Researcher: The binder covers a largely nonpolar surface of helices, strands and loops on carbon monoxide dehydrogenase from Sulfobacillus.

The target sequence is MQLSGSKIIPASPDKAYALLTNPEILMRTMPGLKRLTPSESGGYAAEMEMGVAAIKGKYQGHMQIHDEVVPESYRLVLDGQGPGGFVSVNMTVAFEPHENGTLVRYEGEANVGGTIASMGQRMIHGVANYLVNQFFTAIAKEAERDMVS

The starting minibinder, 77 residues long, is ESYKEIELRLIELLRTDPEEFPRVFARYMREFMDEIENEDDDDEVDEEKIRFLFFMMYMYVQYGAEELEEILEAENQ

In silico complex, binder last:
């Protein structure tokens, strides 16, 4: 399925780029993320947790950043798997100067398989859009927190 | 009804009336999916809603995907 969208981050392009690629920021802003460990070939091994309390599962993944043109763009490759399925994401992220900060645009594909795929494309797309939007909202909040003023 | 109340009700339903669970879960899942699909952009992070989303996704995977698929027929409303 295709995923695309944009968000204005109240920071310069250099700073917005740094926020989206900083593992400490990602740990605070990516829903469900529990650990990021540097990978020997670049990128990060990721551990995620879904659910609450006694009704939860652990998921393992890998995040890679390719084709970097700092601070203008990069390509994000994500893989994840765990109980009930797997996900694969390949997405281009671009940063454009904007009067109120930086316009961050993303466009790419996500593939979902296993039991979770039985939810259907509409529901999966709705979940994905919601989570991406919440992530960028959290990044915008981080930009406000780290402002020089 | 808060998300925590719904979570507790669904967990209890699994124990006490597992034959009813798929129908009740499917109703809450549809209502929640409609909520997040119709939500405008917001300048706030809603951690409770994200937590609930993850709860519902995990419950779907673990306890009812096959039965829920028939009930949800979500693509047809």
């Amino acid at each position: 399925m295709q995923l695309s969208g944009s968000k204005i981050i109240p920071a310069s392009p250099d700073k917005a780029y740094a926020l989206l690629t900083n593992p400490e920021i990602l740990m605070r802003t990516m829903p469900g993320l529990k650990r990021l460990t540097p990978s020997e070939s670049g990128g990060y091994a990721a551990e995620m947790e879904m659910g609450v309390a006694a009704i939860k599962g652990k998921y393992q993944g890998h995040m890679q950043i390719h084709d970097e043109v700092v601070p203008e763009s990069y390509r994000l490759v994500l893989d994840g798997q765990g109980p009930g399925g797997f996900v694969s994401v390949n997405m281009t992220v671009a940063f454009e100067p904007h009067e109120n900060g930086t316009l961050v645009r993303y466009e790419g594909e996500a593939n979902v398989g296993g039991t979770i795929a039985s939810m259907g494309q509409r529901m999966i797309h709705g979940v994905a859009n919601y989570l991406v939007n919440q992530f960028f909202t959290a990044i915008a909040k981080e930009a406000e927190r780290d402002m020089v003023s | 009804e808060s998300y925590k109340e719904i979570e507790l009700r669904l967990i209890e339903l699994l124990r006490t009336d597992p034959e009813e669970f798929p129908r009740v879960f499917a109703r809450y899942m549809r209502e929640f999916m409609d909520e997040i699909e119709n939500e405008d952009d917001d300048d706030e992070v809603d951690e409770e809603k994200i937590r609930f989303l993850f709860f519902m996704m995990y419950m779907y995977v673990q306890y009812g995907a096959e039965e829920l698929e028939e009930i949800l027929e979500a693509e047809n409303q």

Modeller: Every outcome here rests on computed assessments of predicted structures, with nothing measured. Each binder mutant is compared with the parent sequence, the best design so far.

Researcher: What does E39->W/D46->K do in the loop between binder helices 2 and 3?

Modeller: It ranks far worse. In the parent sequence, E39 grazes target Y130 and D46 makes a backbone hydrogen bond with target Q134. The mutant cannot be placed reliably, so no new contacts show whether bulk or charge is responsible.

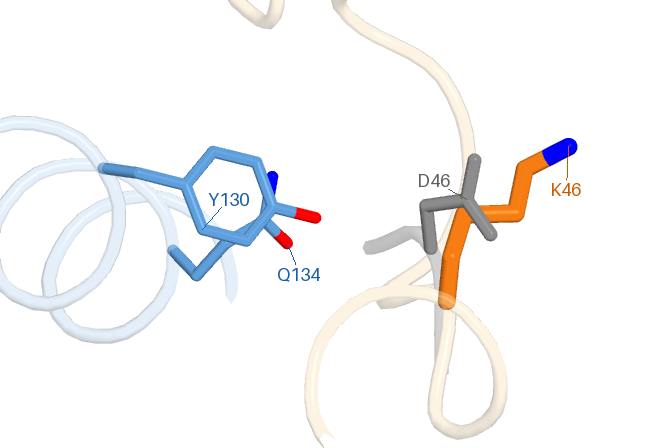
D46->K beside target Y130 and Q134, with the old side chain gray, the new one orange and target residues blue. In every panel, a dashed line is a polar contact in that particular model; the discussion ignores those that don't recur across predictions.

Researcher: And R51->V/Y58->T, in helix 3?

Modeller: The ranking is about level, and a tie leaves the parent sequence in place. Position 51 shifts from target V52 to M50. The smaller T58 keeps target I55 but gives up K56 and G57, including a hydrogen bond to the K56 backbone. New contacts, such as binder F54 with target Y59, may compensate.

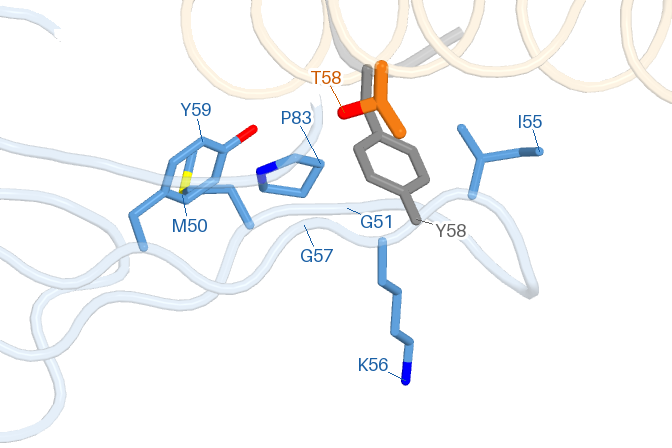
Y58->T among target residues including I55, K56 and G57.

Researcher: How about M33->V/D43->W, in helix 2 and the loop?

Modeller: That comes out behind in the prediction. M33 spans target M123, G126 and V127, whereas valine reaches only M123. W43 trades a backbone hydrogen bond with target K141 for packing against Y130 and N133. Either loss could matter.

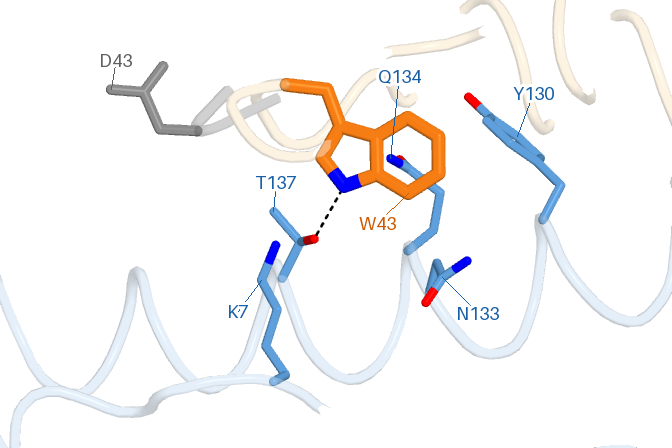
D43->W near target Y130, N133 and Q134.

Researcher: What happens with F54->E/Y60->D, in helix 3?

Modeller: It falls far behind, with no dependable placement. F54 normally lies against target P31, G32, M50 and L131, while Y60 hydrogen-bonds to target S118 and the backbone of S118 and M119. Burying carboxylates in such nonpolar surroundings is probably costly.

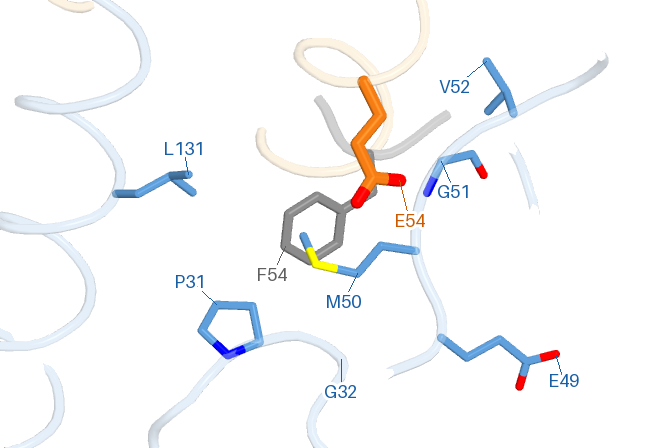
F54->E with target P31, G32, M50 and L131.

Researcher: And the loop substitutions D42->N/E44->D?

Modeller: The ranking hardly moves. N42 loses the backbone hydrogen bond to target T137, while D44, shorter but still acidic, preserves the salt bridge with target K141.

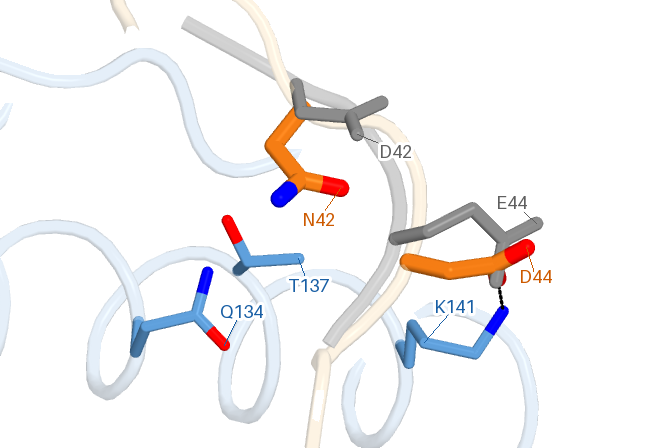
D42->N/E44->D alongside target Q134, T137 and K141.

Researcher: What about M29->F/E39->A, in helix 2 and the loop?

Modeller: This mutant ranks better and becomes the parent sequence. M29 has no consistent partner, but F29 reaches target M119. A39 settles against target Y130, which glutamate only brushes, and binder I36 gains target V127. Closer nonpolar packing plausibly helps, though neither substitution is tested alone.

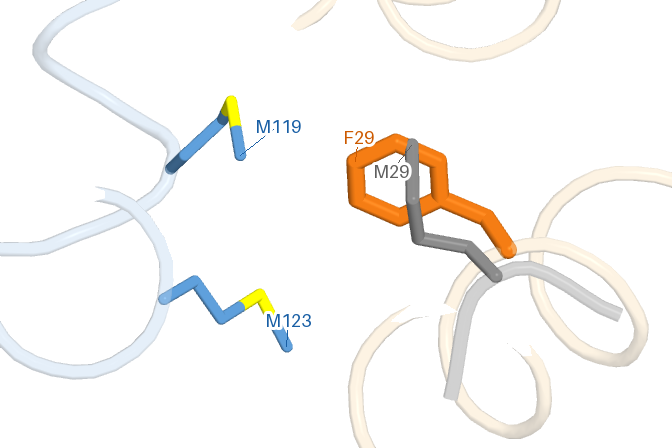
M29->F beside target M119 and M123.

Researcher: How does Y58->F/V61->A fare in helix 3?

Modeller: It finishes about even. Lacking the hydroxyl, F58 loses the hydrogen bond to target K56 but adds Y59 and P83 to its packing. A61 keeps target G84 and releases I116, which binder Y60 picks up.

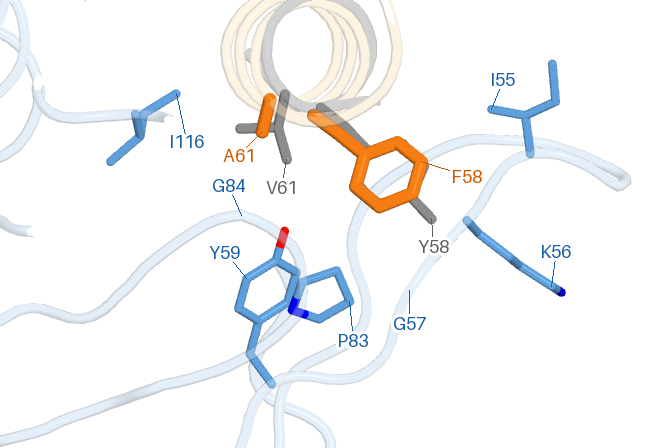
Y58->F/V61->A with target K56, Y59, P83, G84 and I116.

Researcher: And K49->L/F54->G, in the same helix?

Modeller: The pair ranks worse. L49 rests on target Y130 as lysine does, but glycine gives up the packing of F54 against target P31, M50 and L131. The missing ring is the likelier cause, and glycine may also loosen the helix.

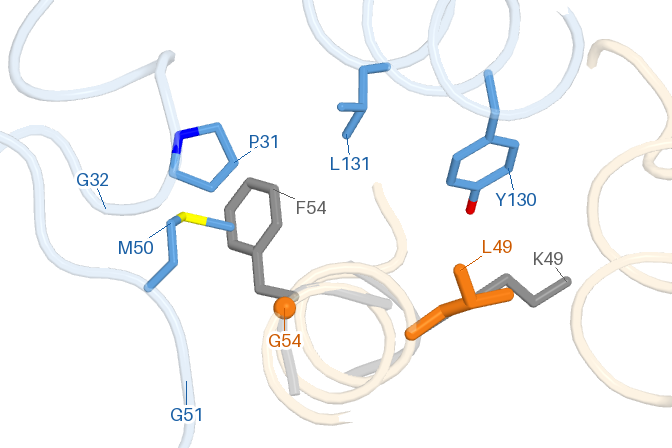
K49->L/F54->G near target P31, M50, Y130 and L131.

Researcher: What comes of D40->F/V61->L, in the loop and helix 3?

Modeller: There is no real change in rank. F40 gains target N129 and a backbone hydrogen bond with N133, and L61 extends to target M50 and T115. Losses elsewhere, including binder M57 against target V127, may offset this.

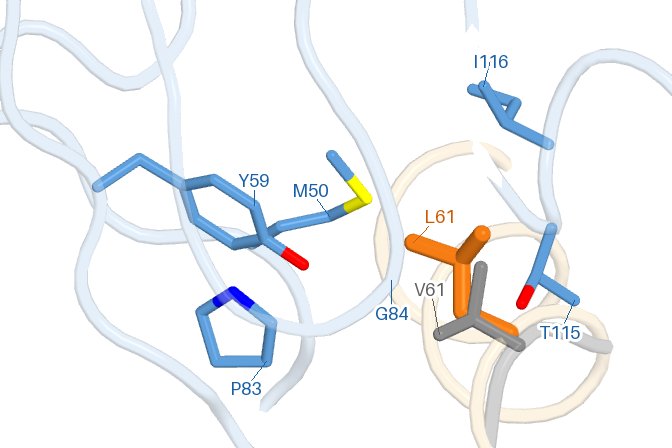
V61->L among target M50, G84, T115 and I116.

Researcher: And A39->V/D40->N, in the loop?

Modeller: It roughly ties with the parent sequence. Valine maintains the packing on target Y130, and N40 gives up only a marginal contact with target N133.

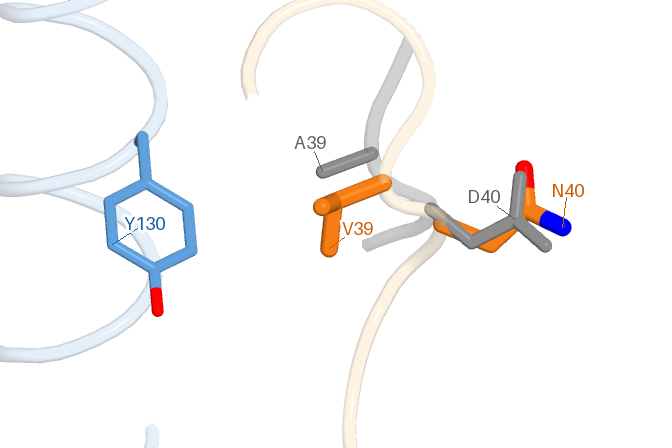
A39->V/D40->N beside target Y130.

Researcher: What about E44->P/M57->L, in the loop and helix 3?

Modeller: It comes out ahead in the prediction, and both substitutions carry forward. P44 loses the salt bridge to target K141 but retains the backbone hydrogen bond with Q134. L57 holds target I116 and M119 while leaving V127. The contacts don't explain the gain; proline might stiffen the loop, or leucine might fit more neatly.

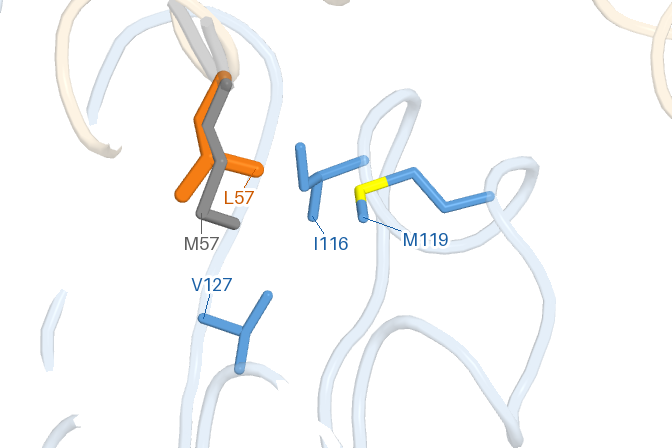
M57->L with target I116, M119 and V127.

Researcher: How does Y58->L/Y60->F compare, in helix 3?

Modeller: It ranks about the same. Both tyrosines' hydrogen bonds disappear, while L58 adds target M50 and Y59, and F60 adds target I116. Nonpolar packing seems able to stand in for those bonds.

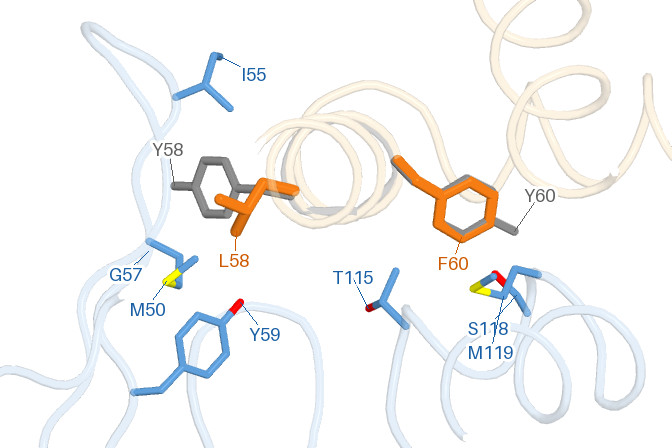
Y58->L/Y60->F near target M50, I55, Y59, S118 and M119.

Researcher: And A39->I/K49->M, in the loop and helix 3?

Modeller: This one comes out behind. Both positions still touch target Y130, so their contacts offer little explanation. Binder I36 loses target V127, but that also happens in the neutral mutant containing V39. Isoleucine's bulk or the loss of lysine's charge could be responsible.

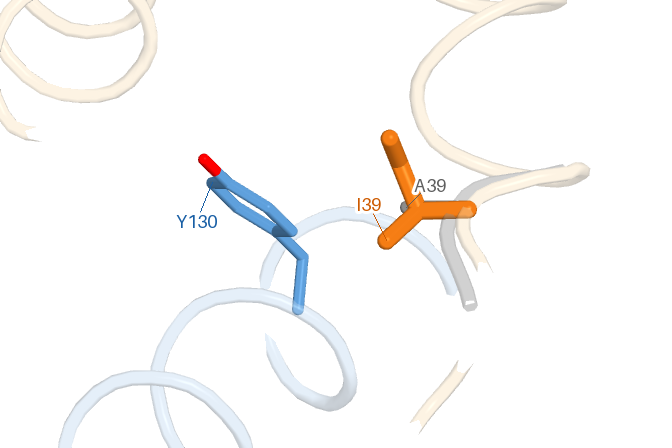
A39->I beside target Y130.

Researcher: What does M33->H/I50->M do, in helices 2 and 3?

Modeller: It ranks far worse. H33 still meets target M123, and M50 of the binder adds target Y130 and L131 to P31 and Q134. Binder I36 and E37 lose packing on target V127 and R122, respectively. Polar histidine may suit this greasy patch poorly, but the contacts leave so large a drop unexplained.

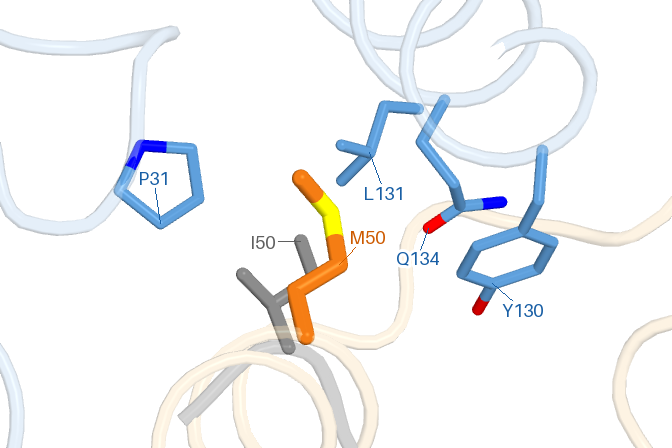
I50->M among target P31, Y130, L131 and Q134.

Researcher: And I50->V/Y58->L, in helix 3?

Modeller: Neither mutant nor parent sequence has a clear lead. V50 retains target P31 and Q134 and adds L131. L58 again exchanges the hydrogen bond to target K56 for packing on M50 and Y59.

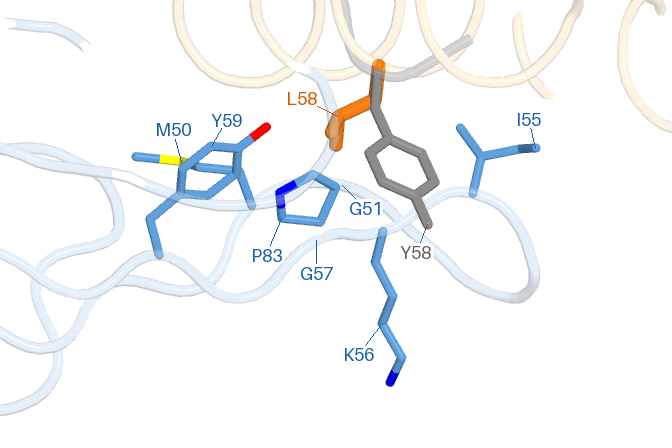
Y58->L with target M50, I55, K56 and Y59.

Researcher: What about V45->E/R51->P, in the loop and helix 3?

Modeller: The prediction puts it behind. E45 forms a salt bridge with target K141 but abandons T137 and A138, and binder P44 and D46 lose their backbone hydrogen bonds to target Q134. R51 only skims target V52, so any harm from proline probably comes from disturbing the helix.

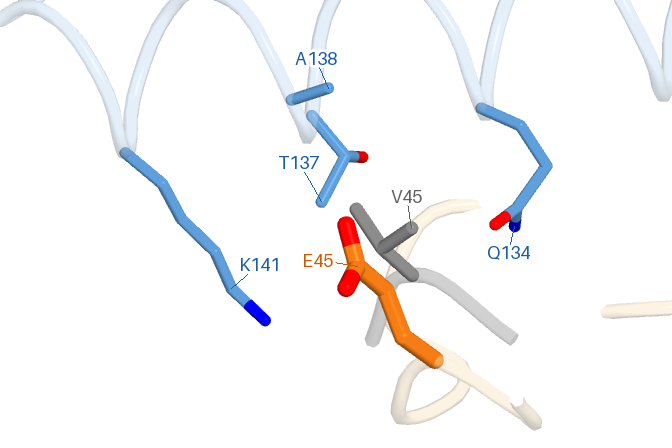
V45->E near target Q134, T137, A138 and K141.

Researcher: Which design is best overall?

Modeller: The one carrying M29->F/E39->A/E44->P/M57->L, which ranks far better than the start and has a confidently predicted interface.

Its sequence is ESYKEIELRLIELLRTDPEEFPRVFARYFREFMDEIENADDDDPVDEEKIRFLFFMLYMYVQYGAEELEEILEAENQ

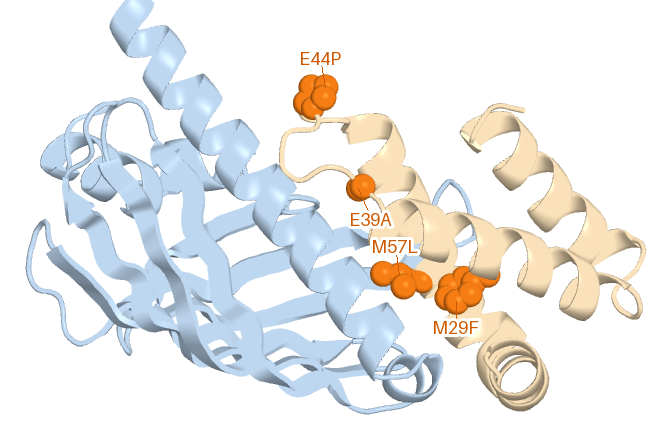
The final complex, with the target pale blue, the binder pale orange and side chains that differ from the start as orange spheres.

Researcher: So what does this target want from a binder?

Modeller: The predictions favor a nonpolar face, though paired substitutions leave individual roles uncertain. On helix 3, that means an aromatic F54 against target P31, M50 and L131, leucine at 57 against target I116 and M119, and isoleucine or valine at 50. On helix 2, F29 and M33 cover target M119 and M123.

In the loop, they favor alanine or valine at 39 beside target Y130, proline at 44, and valine at 45 on target T137 and A138, with backbone hydrogen bonds to Q134 intact. Binder positions 58 and 61 accept several uncharged side chains, and 60 accepts tyrosine or phenylalanine.

They disfavor mutants that remove the ring at 54, make 54 and 60 acidic, replace M33 or K49, or combine a charge at 45 with proline in helix 3. Extra contacts alone do not ensure a better rank.